# Tuning an antibody Fv against a YdhG-like protein

The target is a bacterial YdhG-like domain-containing protein.

Target sequence: MATTDKATKEQQAVVDKIDSMPEPYRSIGRRLHEAILSAGPKLKPRLWYGMPGYATGRSTPVIVFFRLDDELMTFGLTEKAQVQRDPAATDALLPCAWYLNEFDEATAVRVGEIVRSAFGE

Starting Fv, numbered sequentially along each chain: VH: QVQLVQSGAEVKKPGSSVKVSCKASGYTFTSADIEWVRQAPGQGLEWMGIILVSSGETDYNQRFKGRVTITADESTSTAYMELSSLRSEDTAVYYCARLDIFETFVAGLWGQGTLVTVSS VL: DIVMTQTPLSLSVTPGQPASISCRSSQSDPGIQLLSTYHWYLQKPGQSPQLLIYERYKRFSGVPDRFSGSGSGTDFTLKISRVEAEDVGVYYCMQRYLGSATFGQGTKLEIK

Backbone model:
Amino acid sequence: MATTDKATKEQQAVVDKIDSMPEPYRSIGRRLHEAILSAGPKLKPRLWYGMPGYATGRSTPVIVFFRLDDELMTFGLTEKAQVQRDPAATDALLPCAWYLNEFDEATAVRVGEIVRSAFGE
Amino acid sequence: QVQLVQSGAEVKKPGSSVKVSCKASGYTFTSADIEWVRQAPGQGLEWMGIILVSSGETDYNQRFKGRVTITADESTSTAYMELSSLRSEDTAVYYCARLDIFETFVAGLWGQGTLVTVSS
Amino acid sequence: DIVMTQTPLSLSVTPGQPASISCRSSQSDPGIQLLSTYHWYLQKPGQSPQLLIYERYKRFSGVPDRFSGSGSGTDFTLKISRVEAEDVGVYYCMQRYLGSATFGQGTKLEIK
Repeated sequence: MATTDKATKEQQAVVDKIDSMPEPYRSIGRRLHEAILSAGPKLKPRLWYGMPGYATGRSTPVIVFFRLDDELMTFGLTEKAQVQRDPAATDALLPCAWYLNEFDEATAVRVGEIVRSAFGE
Repeated sequence: QVQLVQSGAEVKKPGSSVKVSCKASGYTFTSADIEWVRQAPGQGLEWMGIILVSSGETDYNQRFKGRVTITADESTSTAYMELSSLRSEDTAVYYCARLDIFETFVAGLWGQGTLVTVSS
Repeated sequence: DIVMTQTPLSLSVTPGQPASISCRSSQSDPGIQLLSTYHWYLQKPGQSPQLLIYERYKRFSGVPDRFSGSGSGTDFTLKISRVEAEDVGVYYCMQRYLGSATFGQGTKLEIK
């Protein structure tokens, strides 16, 4: 009961934050939100340092987030994510953040893969 | 009226602890986060840490990590900052500030400040 | 650690004249810069700090339009087009990286 009410408010807060963004970032943010939740249906959205954030529970660390800073949208993973190397990589880099300025179907597929991997799927 | 009201001035001995309260009113307590900033006499502002009020997550300035604990009590709409192992250089005015999480994540509302004096 | 360096540290201005305060962050890490926002505060004598400019150039509610902010990357500037007596106090720049904040040393503005 109380958990459901608070979870609903937290989800609405994320939606409201996305809806406050100017176009095209509002549309991109909505697509990101949907892609993230589609990839992890147990994920709980909440605002995290004023950013849309996603975690496995309301009290567990945020794993995935995105933000708009002026005209730059960033989709990222926190240090709590399970970040996987590209199997073909020959370097020690672990990818944790991406810029985007549009959202196509290829982006939705890639976001889904990143999110599933970040939560250990 | 949206405001943050802090507890009164305190005089403490070295080695003791102090717990400053910050009572919020006029807004939904979980709609914002609370941070703590201090200012030693004649000095600049120094960030101490933040609590994400809804989740209870905290982050602290490395300089204070291990000595500072920030908590929040939803039932009383009050945030607390506790600083342990006090030293004379901890003499300062301690401020709480509210970060709105829905519109902009900025500290636009500050408490009145609490003077903590550490002396033998 | 991030260090915010303000210049000048003290400024004496004749009323009606412009003022400019610069701030530079020591961090060069693009990842930290990416997740950071930059702000300006004023602390008037005997008062709590108050927000002037957030996210580099946005004026906070109630802040007069003679205050403006600009800059990019790790460098940003506060300008006051016409200083008034009520503008006296200490100005602080601040970088917020996620939840953590680092303030500059402050710039004391006085009226000549």

All structures and binding effects described here are computed predictions rather than measurements.

## 1. How does VH Leu52Trp + VL Leu34Gly affect binding?

Predicted affinity falls, so the starting Fv remains the parent sequence. VH Leu52 in CDR-H2 rests against target Tyr49, and VL Leu34 in CDR-L1 against target Thr74 and Tyr99. The variant cannot be placed reliably, but tryptophan may crowd the first site, while glycine would empty the second.

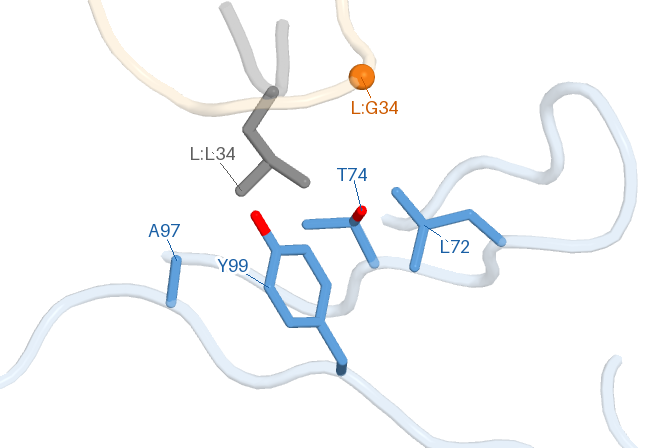
VL Leu34Gly beside target Thr74 and Tyr99, with the old side chain gray, the new residue orange and the target blue. Dashes in these pictures mark polar contacts in a single prediction; the description keeps to bonds found in a majority of the models.

## 2. What follows from VH Glu103Asn + Phe105Asn in CDR-H3?

This variant is predicted to bind more weakly, and its pose is uncertain. In the parent sequence, VH Glu103 only grazes target Lys17, whereas VH Phe105 covers target Tyr49 and Gly50. Losing that ring seems the likelier cause, though neither swap is tested alone.

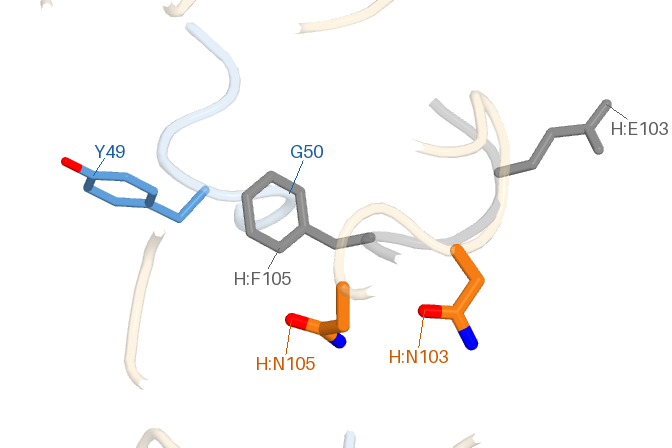
VH Glu103Asn + Phe105Asn with target Tyr49 and Gly50.

## 3. What does VH Ile50Leu + Ile101Thr do?

Predicted affinity holds steady, and the parent sequence stays. In CDR-H2, leucine meets target Tyr49 more fully than isoleucine does. In CDR-H3, the smaller threonine gives up most of the packing against target Leu47, while neighboring VH Phe102 gains a backbone hydrogen bond to target Lys17. These effects may cancel.

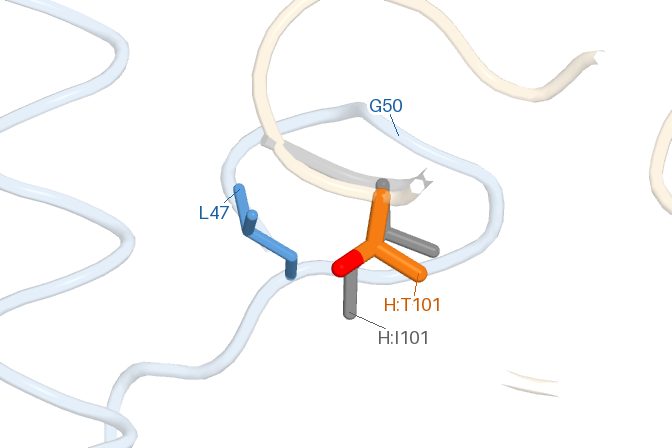
VH Ile101Thr near target Leu47 and Gly50.

## 4. How does VL Gly99Trp fare in CDR-L3?

The swap is expected to reduce affinity. The glycine just brushes target Tyr49, and no dependable pose emerges with tryptophan. The loop may lack room for the ring or need glycine's backbone freedom.

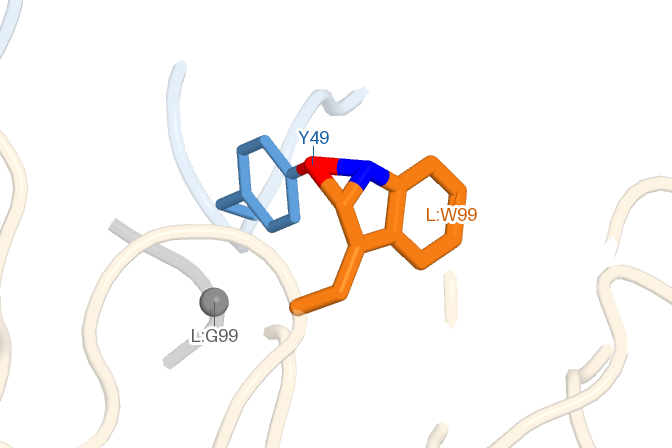
VL Gly99Trp beside target Tyr49.

## 5. What happens with VL Leu35Asp in CDR-L1?

It is predicted to diminish binding. Leucine lies against target Phe65, a natural hydrophobic pairing. The variant's placement is unclear, but burying aspartate there would probably cost its charge favorable contact with water.

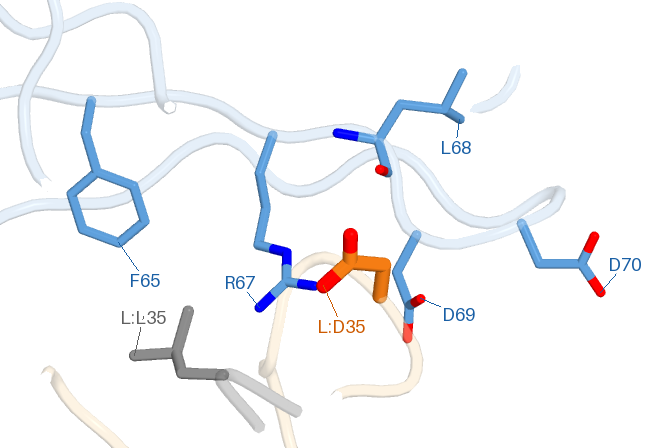
VL Leu35Asp overlaid on the parent pose, near target Phe65, Asp69 and Asp70.

## 6. How does VH Ile101Glu + Phe105Asn compare?

Predicted affinity falls, with no trustworthy pose. In the parent sequence, these CDR-H3 residues cover target Leu47, Tyr49 and Gly50. A charge and a small amide plausibly replace that packing poorly. Both variants containing VH Phe105Asn lose ground, which implicates it without isolating it.

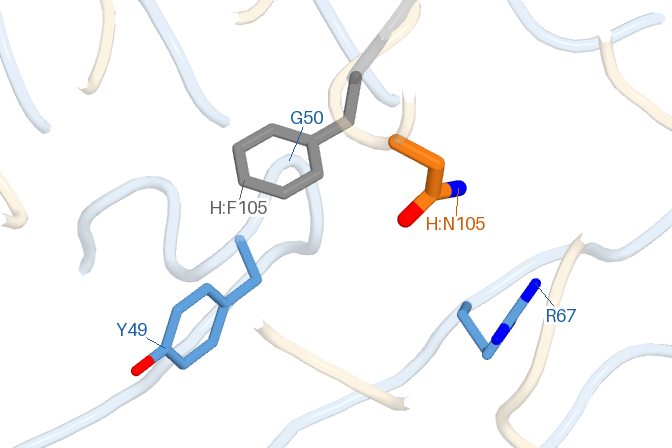
VH Phe105Asn overlaid on the parent pose, near target Tyr49 and Gly50.

## 7. What comes of VL Leu35Asp + Thr37Met?

The pair is expected to reduce affinity and cannot be positioned with confidence. VL Thr37 in CDR-L1 only skims target Arg67. Removing the leucine beside target Phe65 is already unfavorable alone, and methionine does not rescue it.

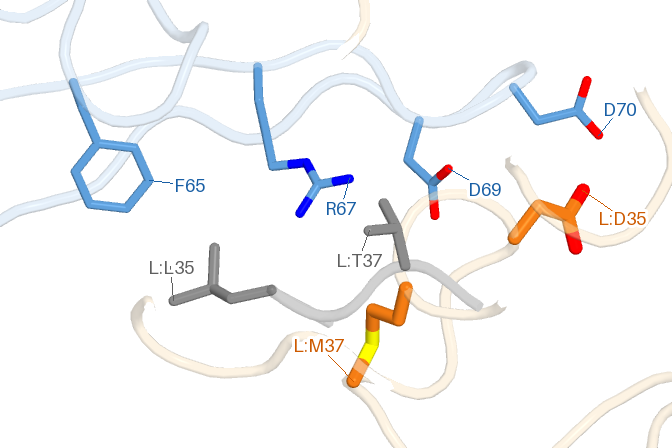
VL Leu35Asp + Thr37Met overlaid on the parent pose, near target Phe65 and Arg67.

## 8. Which way does VL Ser36Glu + Gly99Glu move affinity?

This variant is predicted to bind more weakly. The small originals lightly touch target Arg67 from CDR-L1 and target Tyr49 from CDR-L3. Glutamate might pair with arginine, but no reliable pose supports that. Together with variant 4, this suggests that VL position 99 dislikes larger residues.

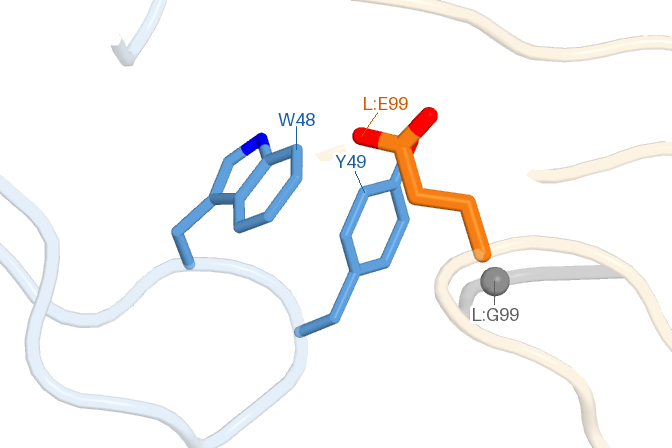
VL Gly99Glu overlaid on the parent pose, near target Trp48 and Tyr49.

## 9. What does VH Phe102Met do in CDR-H3?

Predicted affinity rises sharply, and this variant becomes the parent sequence. Phenylalanine scarcely reaches the target, whereas methionine settles against target Ala13, Asp16 and Lys17 on a helix and Leu47 on a strand. Backbone hydrogen bonds also appear from VH Ser54 to target Arg58 and from VH Glu103 to target Lys17. A flexible chain probably fits between helix and strand better than a rigid ring.

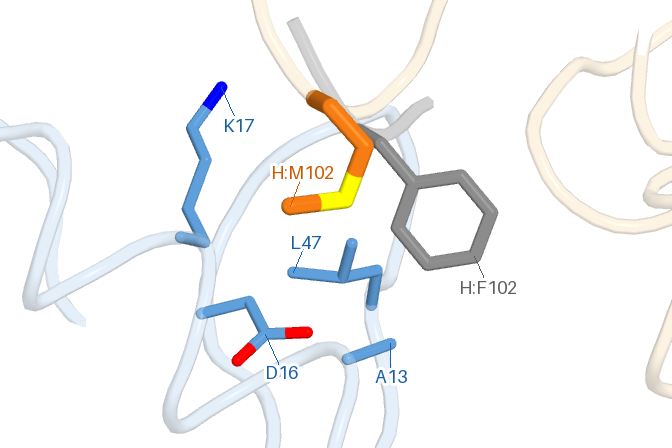
VH Phe102Met among target Ala13, Asp16, Lys17 and Leu47.

## 10. How does VH Leu52Ile + Asp59Ile fare in CDR-H2?

It is predicted to bind far more weakly. VH Ile59 presses on target Tyr49, which aspartate only grazes, but VH position 52 loses its hold on that ring. The pose shifts, breaking VH Ser54's hydrogen bonds to target Glu10 and Arg58 and VH Glu57's salt bridge to target Arg46. The new packing apparently cannot repay those losses.

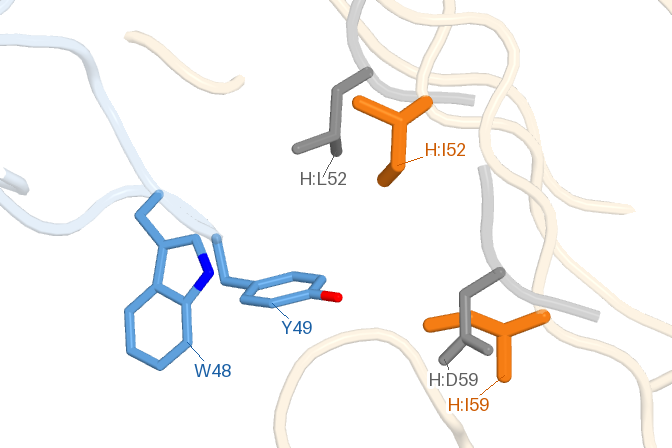
VH Leu52Ile + Asp59Ile near target Trp48 and Tyr49.

## 11. What follows from VH Phe105Tyr + VL Thr37Ala?

The pair is expected to enhance affinity, and both swaps join the parent sequence. Tyrosine preserves the aromatic contact with target Tyr49 and Gly50. Alanine gives up a glancing contact with target Arg67, and VH Ser54 loses its backbone bond to target Arg58. These contacts do not explain the gain.

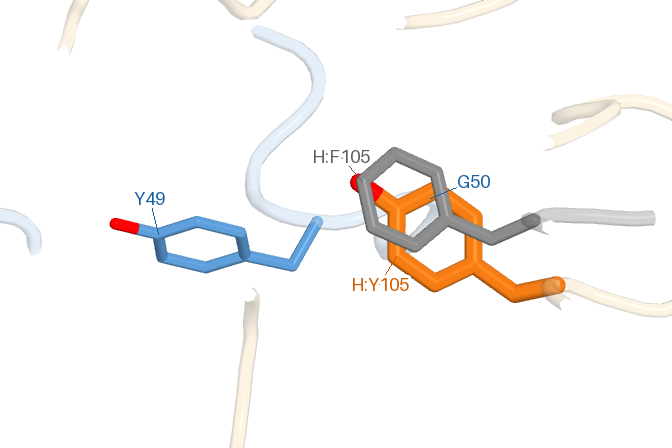
VH Phe105Tyr beside target Tyr49 and Gly50.

## 12. What happens with VH Ser55Tyr in CDR-H2?

Predicted affinity falls. Serine skims target Lys6, Glu10 and Arg46, while tyrosine leans on the latter two and hydrogen-bonds to the backbone of target Leu47. Backbone bonds to target Arg58 and Lys17 also appear elsewhere. The contacts leave the loss unexplained: a busier interface need not be a better one.

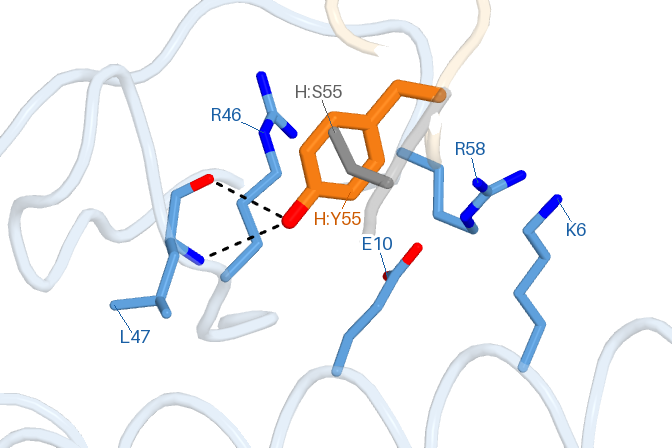
VH Ser55Tyr near target Glu10, Arg46 and Leu47.

## 13. How does VH Ser54Gln + VL Leu98Asn compare?

These swaps are predicted to diminish binding. In CDR-H2, glutamine trades serine's backbone bond to target Lys6 for loose contacts. In CDR-L3, asparagine still lies against target Trp48 and Tyr49, but probably suits their rings less well than leucine. VL Leu34 also loses a backbone bond to target Arg67.

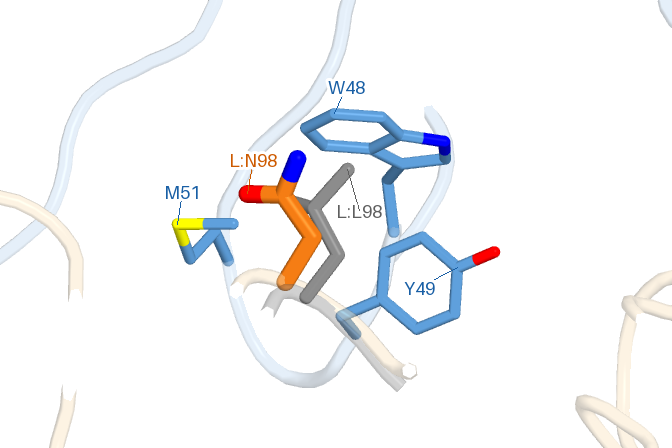
VL Leu98Asn near target Trp48, Tyr49 and Met51.

## 14. What comes of VH Ile101Met + VL Leu98Asp?

Predicted affinity falls steeply, leaving no credible pose. In the parent sequence, VH Ile101 contacts target Leu47 and Gly50 and bonds through its backbone to target Lys17. VL Leu98 covers target Trp48 and Tyr49, where a charge is probably costly, although methionine may share the blame.

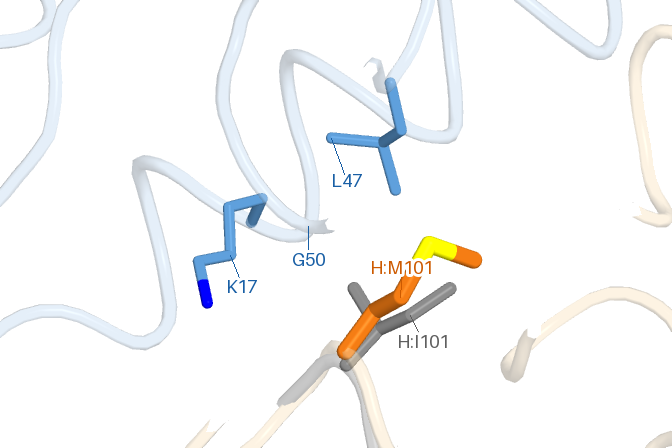
VH Ile101Met near target Lys17, Leu47 and Gly50.

## 15. What does VH Ile101Gln + VL Gly31Tyr do?

This variant is predicted to bind more tightly and becomes the parent sequence. Glutamine retains the contacts with target Lys17 and Leu47 and adds hydrogen bonds to the target backbone at Leu47 and Gly50, a role suited to an amide. In CDR-L1, where glycine makes no lasting contact, tyrosine reaches target Cys96 and bonds to the backbone of target Leu77.

VH Ser54's backbone bond also moves from target Lys6 to Arg58, and VH Ser55 gains one to target Ser59. Either swap, or both, could supply the benefit.

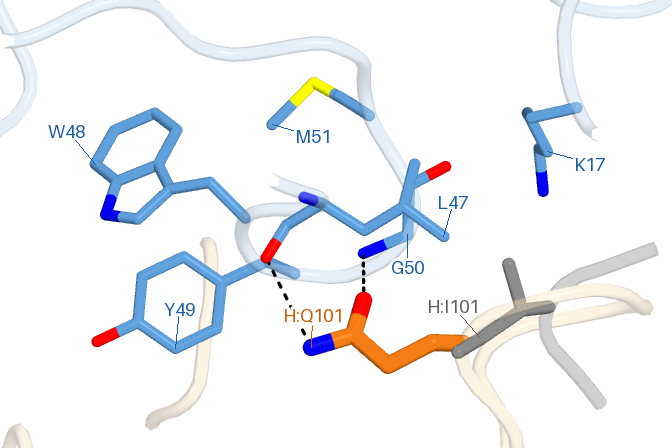
VH Ile101Gln near target Lys17, Leu47 and Gly50.

## 16. Which way does VH Ser54Asp move affinity?

The swap is expected to reduce affinity greatly. Serine hydrogen-bonds to target Glu10 and, through its backbone, to target Arg58. Aspartate instead forms a salt bridge and backbone bond with target Lys6, but sets its negative charge against target Glu10. Bonds from VH Ser55 to target Ser59 and VH Gln101 to target Leu47 disappear. Repulsion and these losses likely outweigh the gains, which include VL contacts with target Ala97 and Arg67.

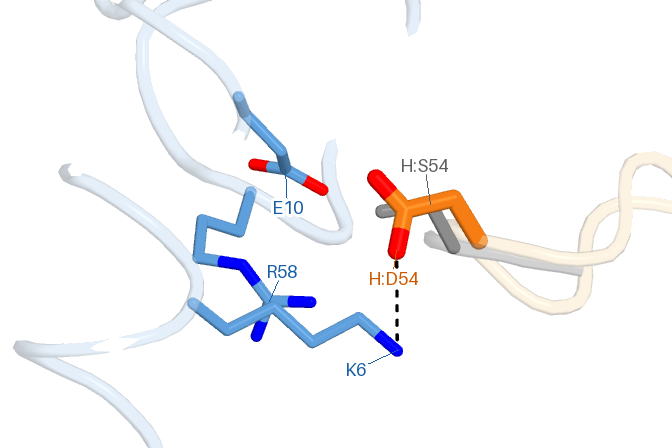
VH Ser54Asp near target Lys6, Glu10 and Arg58.

## 17. How does VH Val106Ile + Gly108Ser fare in CDR-H3?

Predicted affinity is about unchanged, so the parent sequence stays. Neither position steadily contacts the target before or after, which probably explains the tolerance.

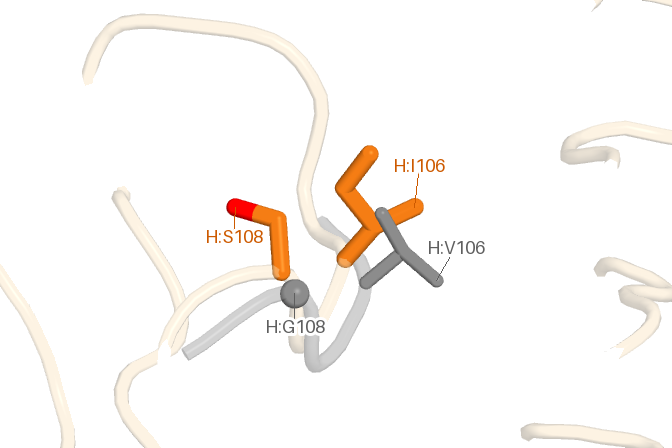
VH Val106Ile + Gly108Ser, with no target residue close enough to draw.

## What this target wants from a binder

The best design is variant 15, predicted to bind far more tightly than the start, with a confidently modelled interface. It carries VH Ile101Gln + Phe102Met + Phe105Tyr and VL Gly31Tyr + Thr37Ala.

Final Fv: VH: QVQLVQSGAEVKKPGSSVKVSCKASGYTFTSADIEWVRQAPGQGLEWMGIILVSSGETDYNQRFKGRVTITADESTSTAYMELSSLRSEDTAVYYCARLDQMETYVAGLWGQGTLVTVSS VL: DIVMTQTPLSLSVTPGQPASISCRSSQSDPYIQLLSAYHWYLQKPGQSPQLLIYERYKRFSGVPDRFSGSGSGTDFTLKISRVEAEDVGVYYCMQRYLGSATFGQGTKLEIK

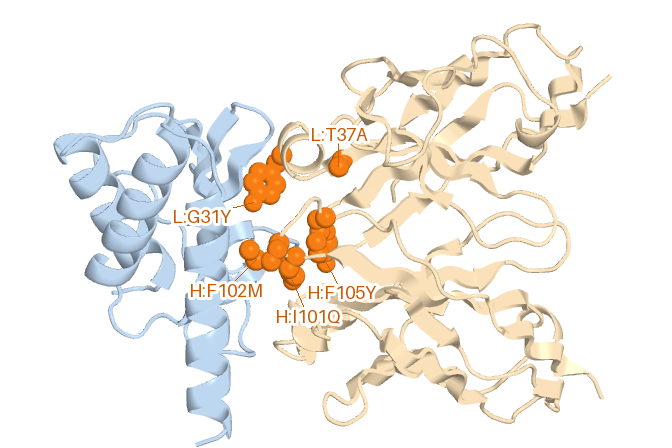
The final complex, with the target pale blue, the binder pale orange and side chains that differ from the start as orange spheres.

The predictions favor hydrophobic and aromatic cover around target Tyr49, supplied by VH Leu52, VH Tyr105 and VL Leu98. They also favor leucines at VL 34, against target Thr74 and Tyr99, and VL 35, against target Met51 and Phe65. Flexible VH Met102 beside the target helix is the only gain traced to a single swap. An amide at VH 101 and a tyrosine at VL 31, both bonding to target backbone, are favored as a pair.

Around this core, the models favor small, neutral VH Ser54 beside target Glu10. They retain salt bridges from VH Glu57, VH Glu74 and VL Lys58 to target Arg46, Lys6 and Asp70, respectively. They disfavor aspartate at VH 54 or VL 35, large rings at VH 55 or VL 99 and, on the evidence of paired swaps only, small polar replacements at VH 105 or VL 98.